# A nanobody against a bacterial pyrophosphokinase, one residue at a time

The target is bacterial 2-amino-4-hydroxy-6-hydroxymethyldihydropteridine pyrophosphokinase: MTKVYAGLGSNLGNKIENIIRAIDRIDAHEEICVKEKSGFYNTTPVGGPSQPDYVNCVIGLETEIEPQTLLKEFKEIEIELGRKPGVRWGPRVVDIDILLYGDRIVNDSNLKIPHERMHERVFVLEPLYEISPDIKHPVSGISISELLEKLK

The binder is a nanobody (VHH), with this starting sequence: QVQLVETGGGLVQPGGSLRLSCTASGFSFNYWAMNWVRQAPGKGLEWLSGIGPTGGGTYYVDSVKGRFTISRDNAKNTLYLQMNSLQPDDTAVYFCARAPFFSLGDINILDYWGQGTQVTVSS

Computed backbone of the complex, before any changes:
């Protein structure tokens, strides 16, 4: 079993409920066990065109599912949660991203692990710090607390 | 209906200990950050402590660090506050409260509150 951290975000509809439904679907997979959940973090966009607030959450899970297969599972959950009766293409109501997959480094065209933007995103780093403050970025060796300090 | 019910308050002598419990119902407790807040006689609300949904991330106001310990048992839908080394200034009504969003110490965002339990520290 490998420890995996995933980021979840929503800016459409009932945002918290979308995230809860996504976590429930992830945990329902027989080969995935959700172990940790952060609280919900609300981000108000600043500057640019007016946009709805984002709600973000980070979970820790354990799995033996390989990274590309796990990505596929997450994308299928995103599609399922956006689907409505009679609508061929539903809106994307939740985003699910792989942040870290143990100490592995994946650099595929469709999948980067560690997530290539996580070191820049307070809305990822704060919830990750909440549940795993001592975890280190597998490339830089810098802890989450140190990454957060750089963004101040 | 969301309900939060505090128990475990009472009268205790200075230096004593109490453990408060808060039993939750009507929502999926293990998805939500939880908080303890108190109100001393004639005073405003004071945020004391918070805990993340799975027990990761515990936070305290400086005045209670080292004396109070927040914890939760998600299997029992119960939040706890262990209070040690109690002093007369700890006399207050203690509330548990749910946060829709993580916000350290901001009591204005707490959406559901218990009715509170009285803690009195006196000789």
């Amino acid at each position: 079993m490998t420890k995996v951290y995933a980021g979840l975000g929503s800016n459409l509809g009932n945002k918290i409920e979308n995230i809860i439904r996504a976590i429930d679907r992830i945990d329902a997979h027989e080969e995935i066990c959700v172990k940790e959940k952060s609280g919900f973090y609300n981000t108000t966009p600043v500057g640019g065109p007016s946009q709805p607030d984002y709600v973000n959450c980070v979970i820790g899970l354990e799995t033996e599912i390989e990274p590309q297969t796990l990505l596929k599972e997450f994308k299928e959950i995103e599609i399922e949660l956006g689907r409505k009766p009679g609508v061929r293409w539903g809106p994307r109501v939740v985003d699910i991203d792989i942040l870290l997959y143990g100490d592995r480094i994946v650099n595929d065209s469709n999948l980067k692990i560690p997530h290539e933007r996580m070191h820049e995103r307070v809305f990822v780093l704060e919830p990750l710090y909440e549940i795993s403050p001592d975890i280190k970025h597998p490339v830089s060796g810098i802890s989450i607390s140190e990454l957060l300090e750089k963004l101040k | 209906q969301v309900q939060l019910v505090e128990t475990g308050g009472g009268l205790v002598q200075p230096g004593g200990s109490l453990r408060l419990s808060c039993t939750a119902s009507g929502f999926s407790f293990n998805y939500w950050a939880m908080n303890w807040v108190r109100q001393a006689p004639g005073k405003g609300l004071e945020w004391l402590s918070g805990i993340g949904p799975t027990g990761g991330g515990t936070y305290y106001v400086d005045s209670v660090k080292g004396r109070f310990t927040i914890s939760r048992d998600n299997a029992k839908n119960t939040l706890y506050l262990q209070m040690n080394s109690l002093q007369p200034d700890d006399t207050a009504v203690y509330f548990c409260a749910r946060a829709p969003f993580f916000s350290l110490g901001d009591i204005n965002i707490l959406d559901y509150w218990g009715q509170g339990t009285q803690v009195t520290v006196s000789s």

All structures and effects on binding described here are predicted by computation, not measured. Residues are numbered sequentially along each chain, not by an antibody scheme.

The target site combines helix residues (Ile16, Ile20, Ile23, Asp24, Glu130), strand residues (Lys35 to Lys37, Tyr41, Asn42, Val55) and a loop (Ser38 to Phe40). In the starting model, Tyr31 and Trp32 of the binder's CDR1 cover the helical isoleucines. CDR2 lies along target Glu36 to Gly39 and reaches Glu130. In CDR3, Phe101 rests against target Ile16, Phe40, Asn42 and Val55, with Phe102 beside target Tyr41.

Each step makes one change to the incumbent, the best design so far, and is judged against it.

## 1. Gly57 to Ser

Changing Gly57 to Ser in CDR2 has a negative predicted effect. The glycine forms a backbone-to-backbone hydrogen bond with target Glu130, whereas the variant cannot be placed reliably on the target. A side chain may crowd this close approach or disfavor the backbone shape it requires. Glycine stays.

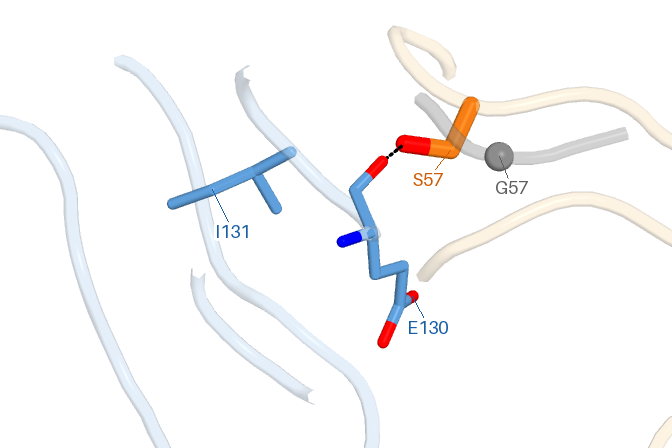
Gly57 to Ser near target Glu130 and Ile131, with the old residue gray, the new side chain orange and target residues blue. Each close-up shows one of several predicted models, with close polar atoms joined by dashes; the text counts only contacts that most of the models share.

## 2. Pro53 to Ser

Pro53 to Ser, also in CDR2, is predicted to destabilize the complex greatly. Proline nestles against target Lys37, Ser38 and Gly39; with serine, no dependable binding geometry emerges. The ring probably supplies both a fitted surface and loop stiffness, which a small polar residue lacks. The incumbent stands.

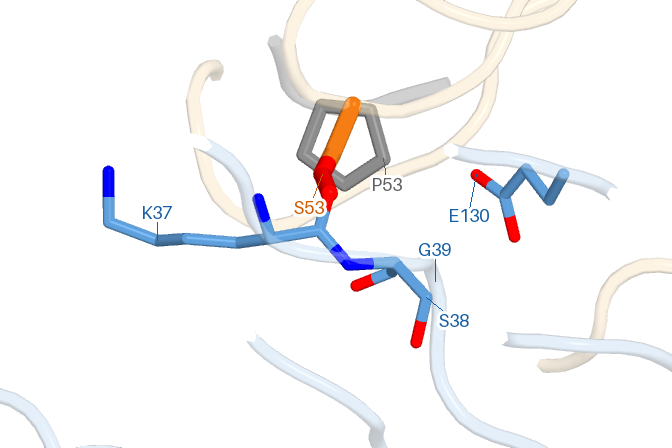
Pro53 to Ser, with target Lys37, Ser38, Gly39 and Glu130.

## 3. Gly57 to Arg

With Gly57 to Arg, the modelled interface deteriorates sharply. Arginine could in principle form a salt bridge with target Glu130, glycine's backbone partner, but the variant's placement is uncertain. Bulk seems to cost more here than opposite charges can repay, and the change is dropped.

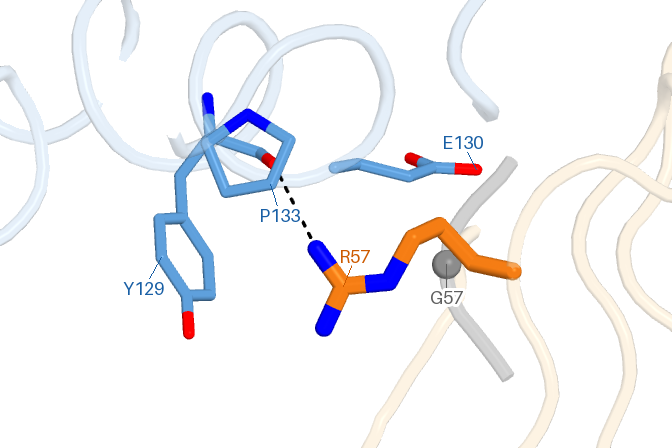
Gly57 to Arg, with target Tyr129, Glu130 and Pro133.

## 4. Gly57 to Gln

The predicted effect of Gly57 to Gln is strongly negative. No trustworthy arrangement replaces the one in which glycine bonds to target Glu130. Since glutamine is neutral, the difficulty it shares with arginine is more likely size or backbone geometry than charge. Glycine remains.

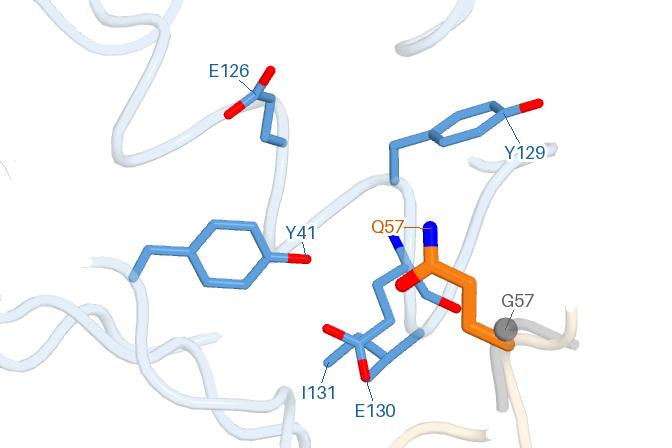
Gln57 in place of Gly, overlaid on the incumbent's pose near target Tyr41, Glu126, Tyr129, Glu130 and Ile131.

## 5. Thr54 to Ala

Changing Thr54 to Ala in CDR2 makes the modelled interface deteriorate badly. Threonine lies against target Glu36 and Lys37 and hydrogen-bonds to the Lys37 backbone. Alanine lacks its hydroxyl and branching methyl, and either loss could matter, though the variant's model is too uncertain to show which. Threonine is kept.

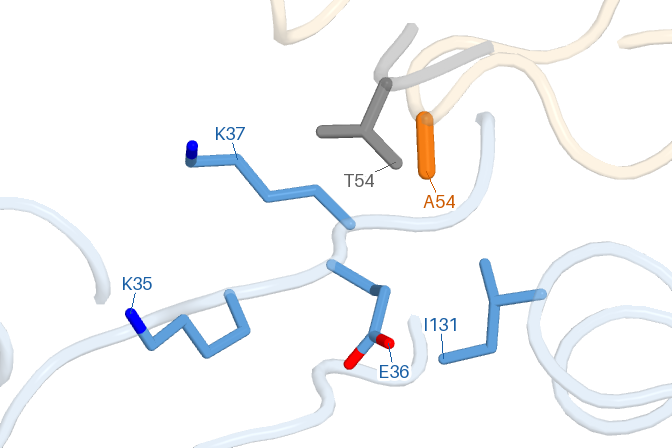
Thr54 to Ala, with target Lys35, Glu36, Lys37 and Ile131.

## 6. Pro53 to Ala

Pro53 to Ala has a large negative predicted effect. Proline's fit against target Lys37 to Gly39 gives way to an unresolved binding mode. Alanine is nonpolar, so serine's polarity is unlikely to be the whole explanation for step 2; the ring itself appears important. Proline stays.

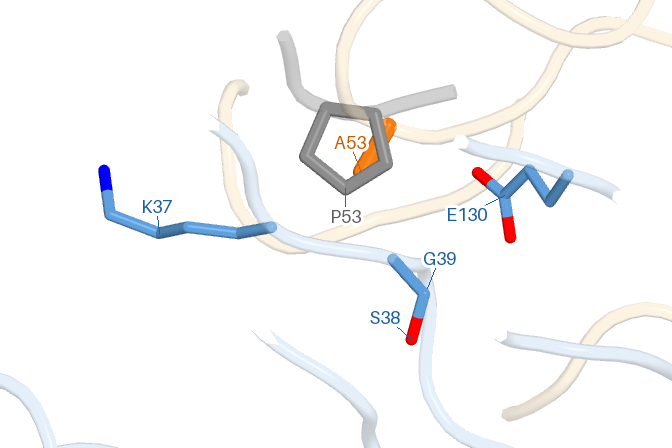
Pro53 to Ala, with target Lys37, Ser38, Gly39 and Glu130.

## 7. Asn30 to Leu

In CDR1, Asn30 to Leu is predicted to destabilize the complex severely. Asparagine only grazes target Lys37, yet the variant has no reliable placement. So slight a contact does not explain the result; perhaps asparagine helps shape the loop that presents binder Tyr31 and Trp32. The change is discarded.

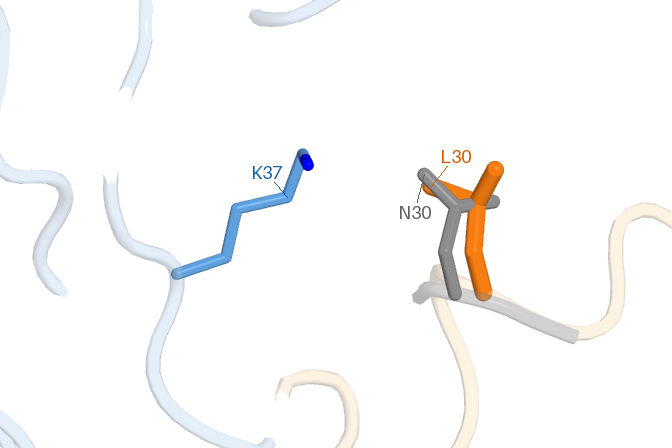
Asn30 to Leu beside target Lys37.

## 8. Gly56 to Phe

The modelled interface deteriorates greatly on changing Gly56 to Phe in CDR2. This glycine just brushes target Glu130, and the variant's contacts cannot be assigned with confidence. An aromatic ring may be hard to accommodate, or the loop may need glycine's conformational freedom. The incumbent is unchanged.

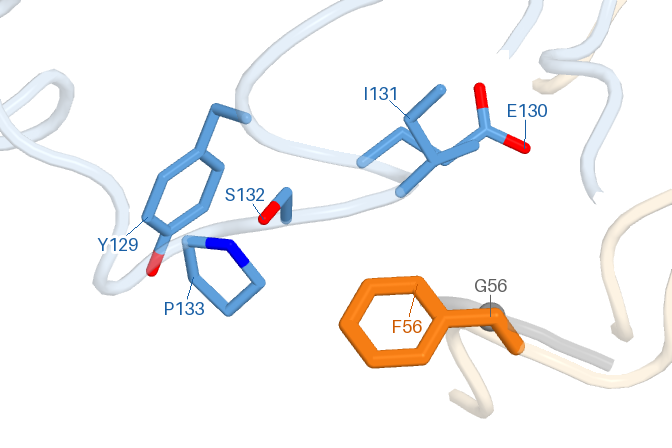
Gly56 to Phe, with the target stretch from Tyr129 to Pro133.

## 9. Gly56 to Leu

For Gly56 to Leu, the predicted effect is negative. Where glycine sits lightly by target Glu130, leucine leaves the binding geometry in doubt. The penalty is milder than with the larger phenylalanine, which is consistent with limited room. Glycine is retained.

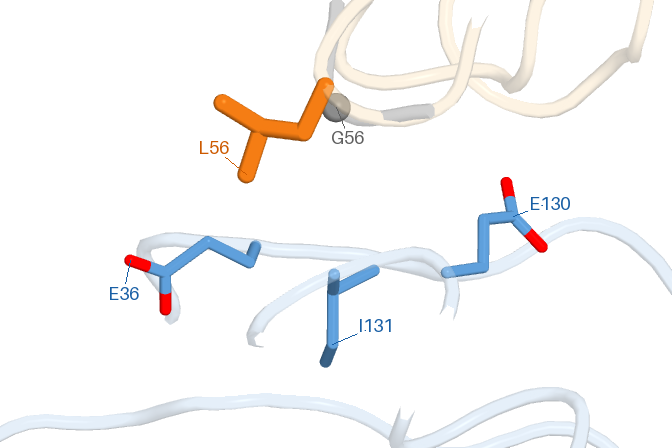
Gly56 to Leu, with target Glu36, Glu130 and Ile131.

## 10. Thr54 to Gly

Thr54 to Gly is predicted to destabilize the complex strongly. It removes the side chain that meets target Glu36 and Lys37, and no convincing bound arrangement results. As with alanine, too little side chain is a plausible cause, and glycine may also loosen the loop. Threonine stays.

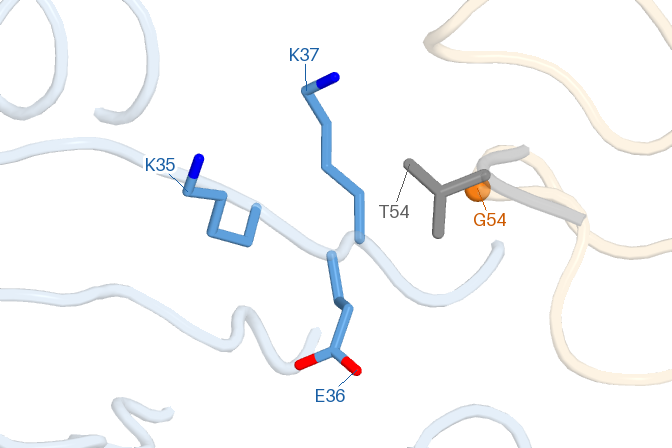
Thr54 to Gly, overlaid on the incumbent's pose beside target Lys35, Glu36 and Lys37.

## 11. Pro53 to Glu

Changing Pro53 to Glu has a strongly negative predicted effect. Target Lys37, one of proline's neighbors, might seem to invite an acid, but the variant has no well-defined position on the target. Polar, nonpolar and charged replacements all fare poorly, which suggests that the missing ring is the common cause. Proline is kept.

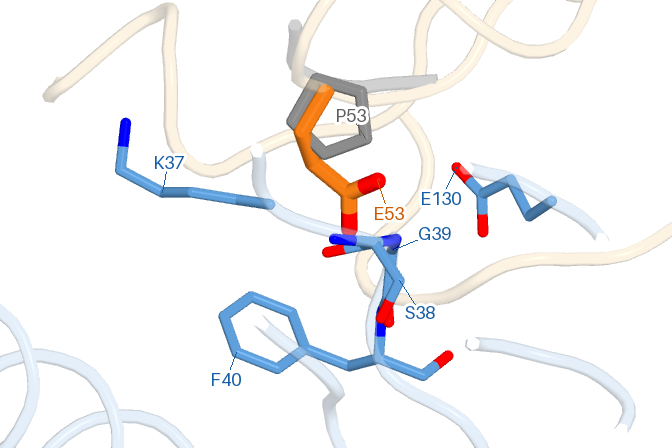
Pro53 to Glu, overlaid on the incumbent's pose with target Lys37 to Phe40 and Glu130.

## 12. Leu104 to Ser

With Leu104 to Ser in CDR3, the modelled interface improves greatly. Neither residue makes lasting contact with the target, but nearby binder Phe102 gains packing against target Gly39. The benefit therefore looks indirect: a small polar residue may let CDR3 settle more favorably than a bulky hydrophobic one does. This variant becomes the incumbent.

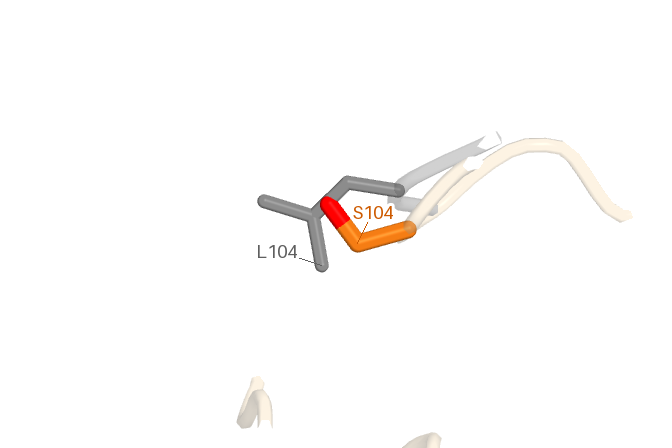
Leu104 to Ser, with no target residue close enough to be drawn.

## 13. Thr54 to Val

Thr54 to Val is predicted to destabilize the complex. Valine has nearly threonine's shape and still lies against target Glu36 and Lys37. A hydrogen bond to the Lys37 backbone is also present, but it comes from valine's main chain, since its side chain cannot form one. With the packing partners preserved, the comparison suggests that threonine's hydroxyl matters beside this strand. The incumbent keeps threonine.

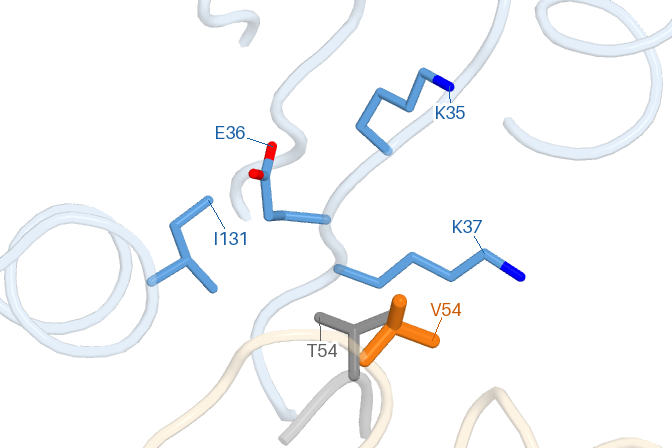
Thr54 to Val, with target Lys35, Glu36, Lys37 and Ile131.

## 14. Pro100 to Leu

The predicted effect of Pro100 to Leu in CDR3 is positive. Both residues only skim target Ile16 and Phe40, so their own contacts do not account for it. Elsewhere, binder Trp32 regains packing against target Ile20, a contact also seen in the starting model. Leucine may relax CDR3 or help support the tryptophan. Leu100 joins Ser104 in the incumbent.

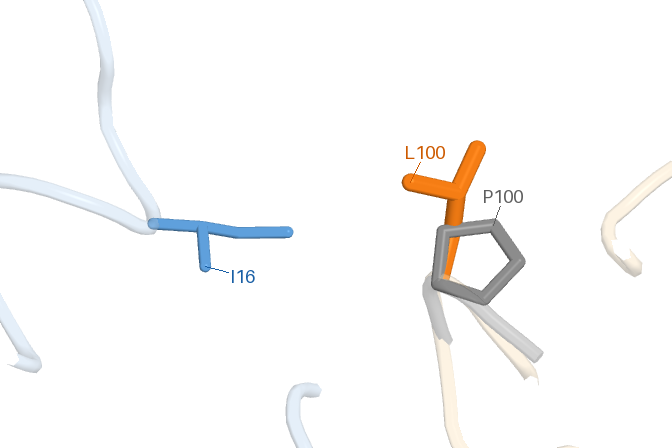
Pro100 to Leu near target Ile16.

## 15. Phe102 to Val

Phe102 to Val, also in CDR3, is predicted to stabilize the complex. In the incumbent, phenylalanine contacts target Gly39, Tyr41 and Glu130, and its backbone hydrogen-bonds to that of target Phe40. Valine keeps all of this except the Glu130 contact. Compact, β-branched residues favor an extended backbone, which may suit the pairing with Phe40, while the ring may have gained little beside an acidic residue. Val102 is carried forward.

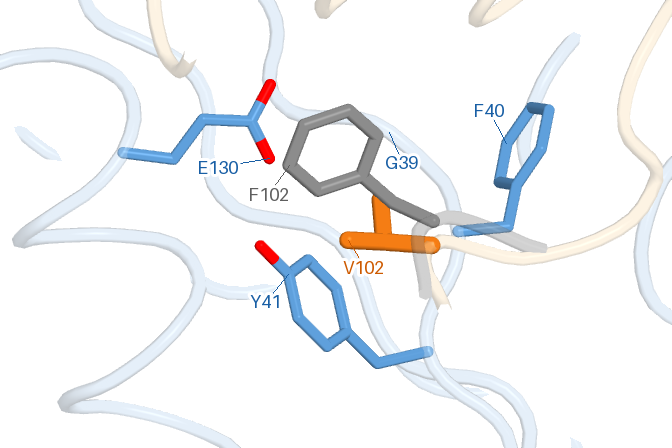
Phe102 to Val, with target Gly39, Phe40, Tyr41 and Glu130.

## 16. Trp32 to Met

On changing Trp32 to Met in CDR1, the modelled interface deteriorates severely. Tryptophan spans target Ile16, Ile20 and Phe40, whereas methionine manages only a glancing contact with Phe40. Hydrophobicity alone seems insufficient, since a thin, flexible chain does not cover this patch as the broad indole ring does. Tryptophan stays.

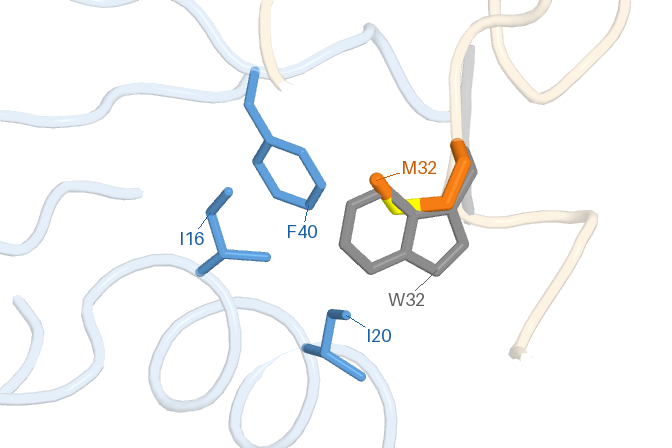
Trp32 to Met, with target Ile16, Ile20 and Phe40.

## 17. Gly57 to Ala

Gly57 to Ala has a negative predicted effect. Alanine rests against target Glu130 but loses glycine's backbone hydrogen bond to it, and binder Thr54 loses its packing against target Lys37. Even a methyl group appears to shift CDR2, in keeping with the penalties for serine, arginine and glutamine. The change is not adopted.

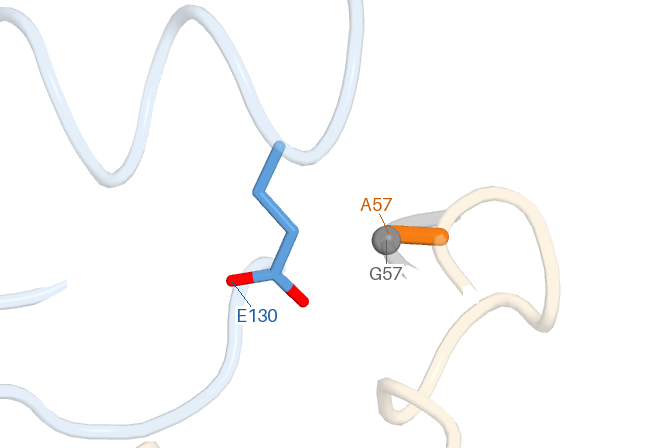
Gly57 to Ala beside target Glu130.

## 18. Tyr31 to Arg

Tyr31 to Arg in CDR1 is predicted to destabilize the complex greatly. Tyrosine lies across target Ile20, Ile23 and Lys37 and hydrogen-bonds to target Asp24; the variant yields no credible binding geometry. Arginine could in principle pair with Asp24, but it probably covers the isoleucines poorly and brings positive charge near Lys37. Tyrosine is retained.

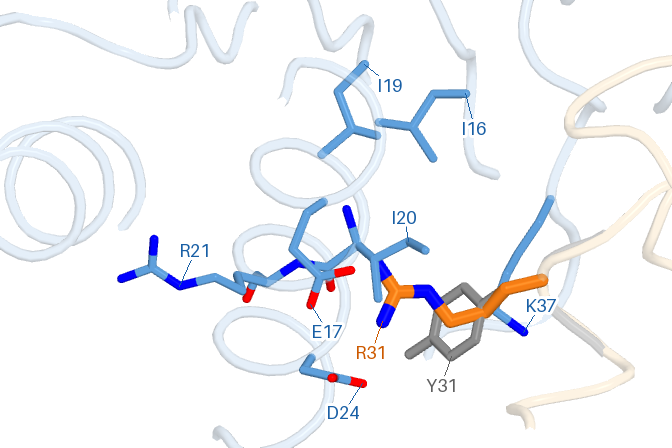
Tyr31 to Arg, overlaid on the incumbent's pose among target residues including Ile20, Arg21, Asp24 and Lys37.

## The best design and what this target wants

The best design combines Leu104 to Ser, Pro100 to Leu and Phe102 to Val. Its interface is modelled with confidence, and the predicted improvement over the start is large.

Its sequence is: QVQLVETGGGLVQPGGSLRLSCTASGFSFNYWAMNWVRQAPGKGLEWLSGIGPTGGGTYYVDSVKGRFTISRDNAKNTLYLQMNSLQPDDTAVYFCARALFVSSGDINILDYWGQGTQVTVSS

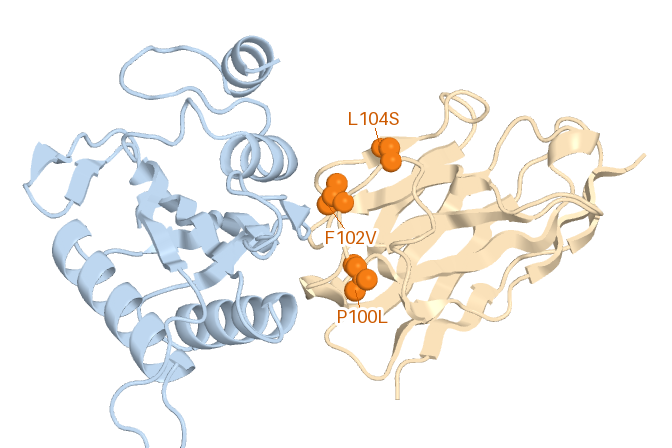
The whole final complex, with the target pale blue, the binder pale orange and side chains that differ from the start as orange spheres.

Over the target's helical isoleucines and Phe40, the predictions favor broad aromatic side chains. Binder Tyr31 combines nonpolar cover with a hydrogen bond to target Asp24, and Trp32 bridges helix and loop. Binder Phe101 contacts target Ile16, Phe40, Tyr41, Asn42 and Val55, although no step tests it.

In the binder's CDR2, they favor a close fit: proline's ring at 53, threonine's branch and hydroxyl at 54, and glycine at 56 and 57, where the backbone approaches target Glu130. In CDR3, they favor compact valine at 102, with its backbone bonded to target Phe40, along with leucine at 100 and small, polar serine at 104, both of which seem to act indirectly.

The predictions argue against replacing Tyr31 or Trp32 with flexible chains, giving up the ring of Pro53 or the hydroxyl of Thr54, adding side chains at 56 or 57, and putting leucine in place of Asn30. Nor do they reward adding a charge merely because the target offers an opposite one nearby.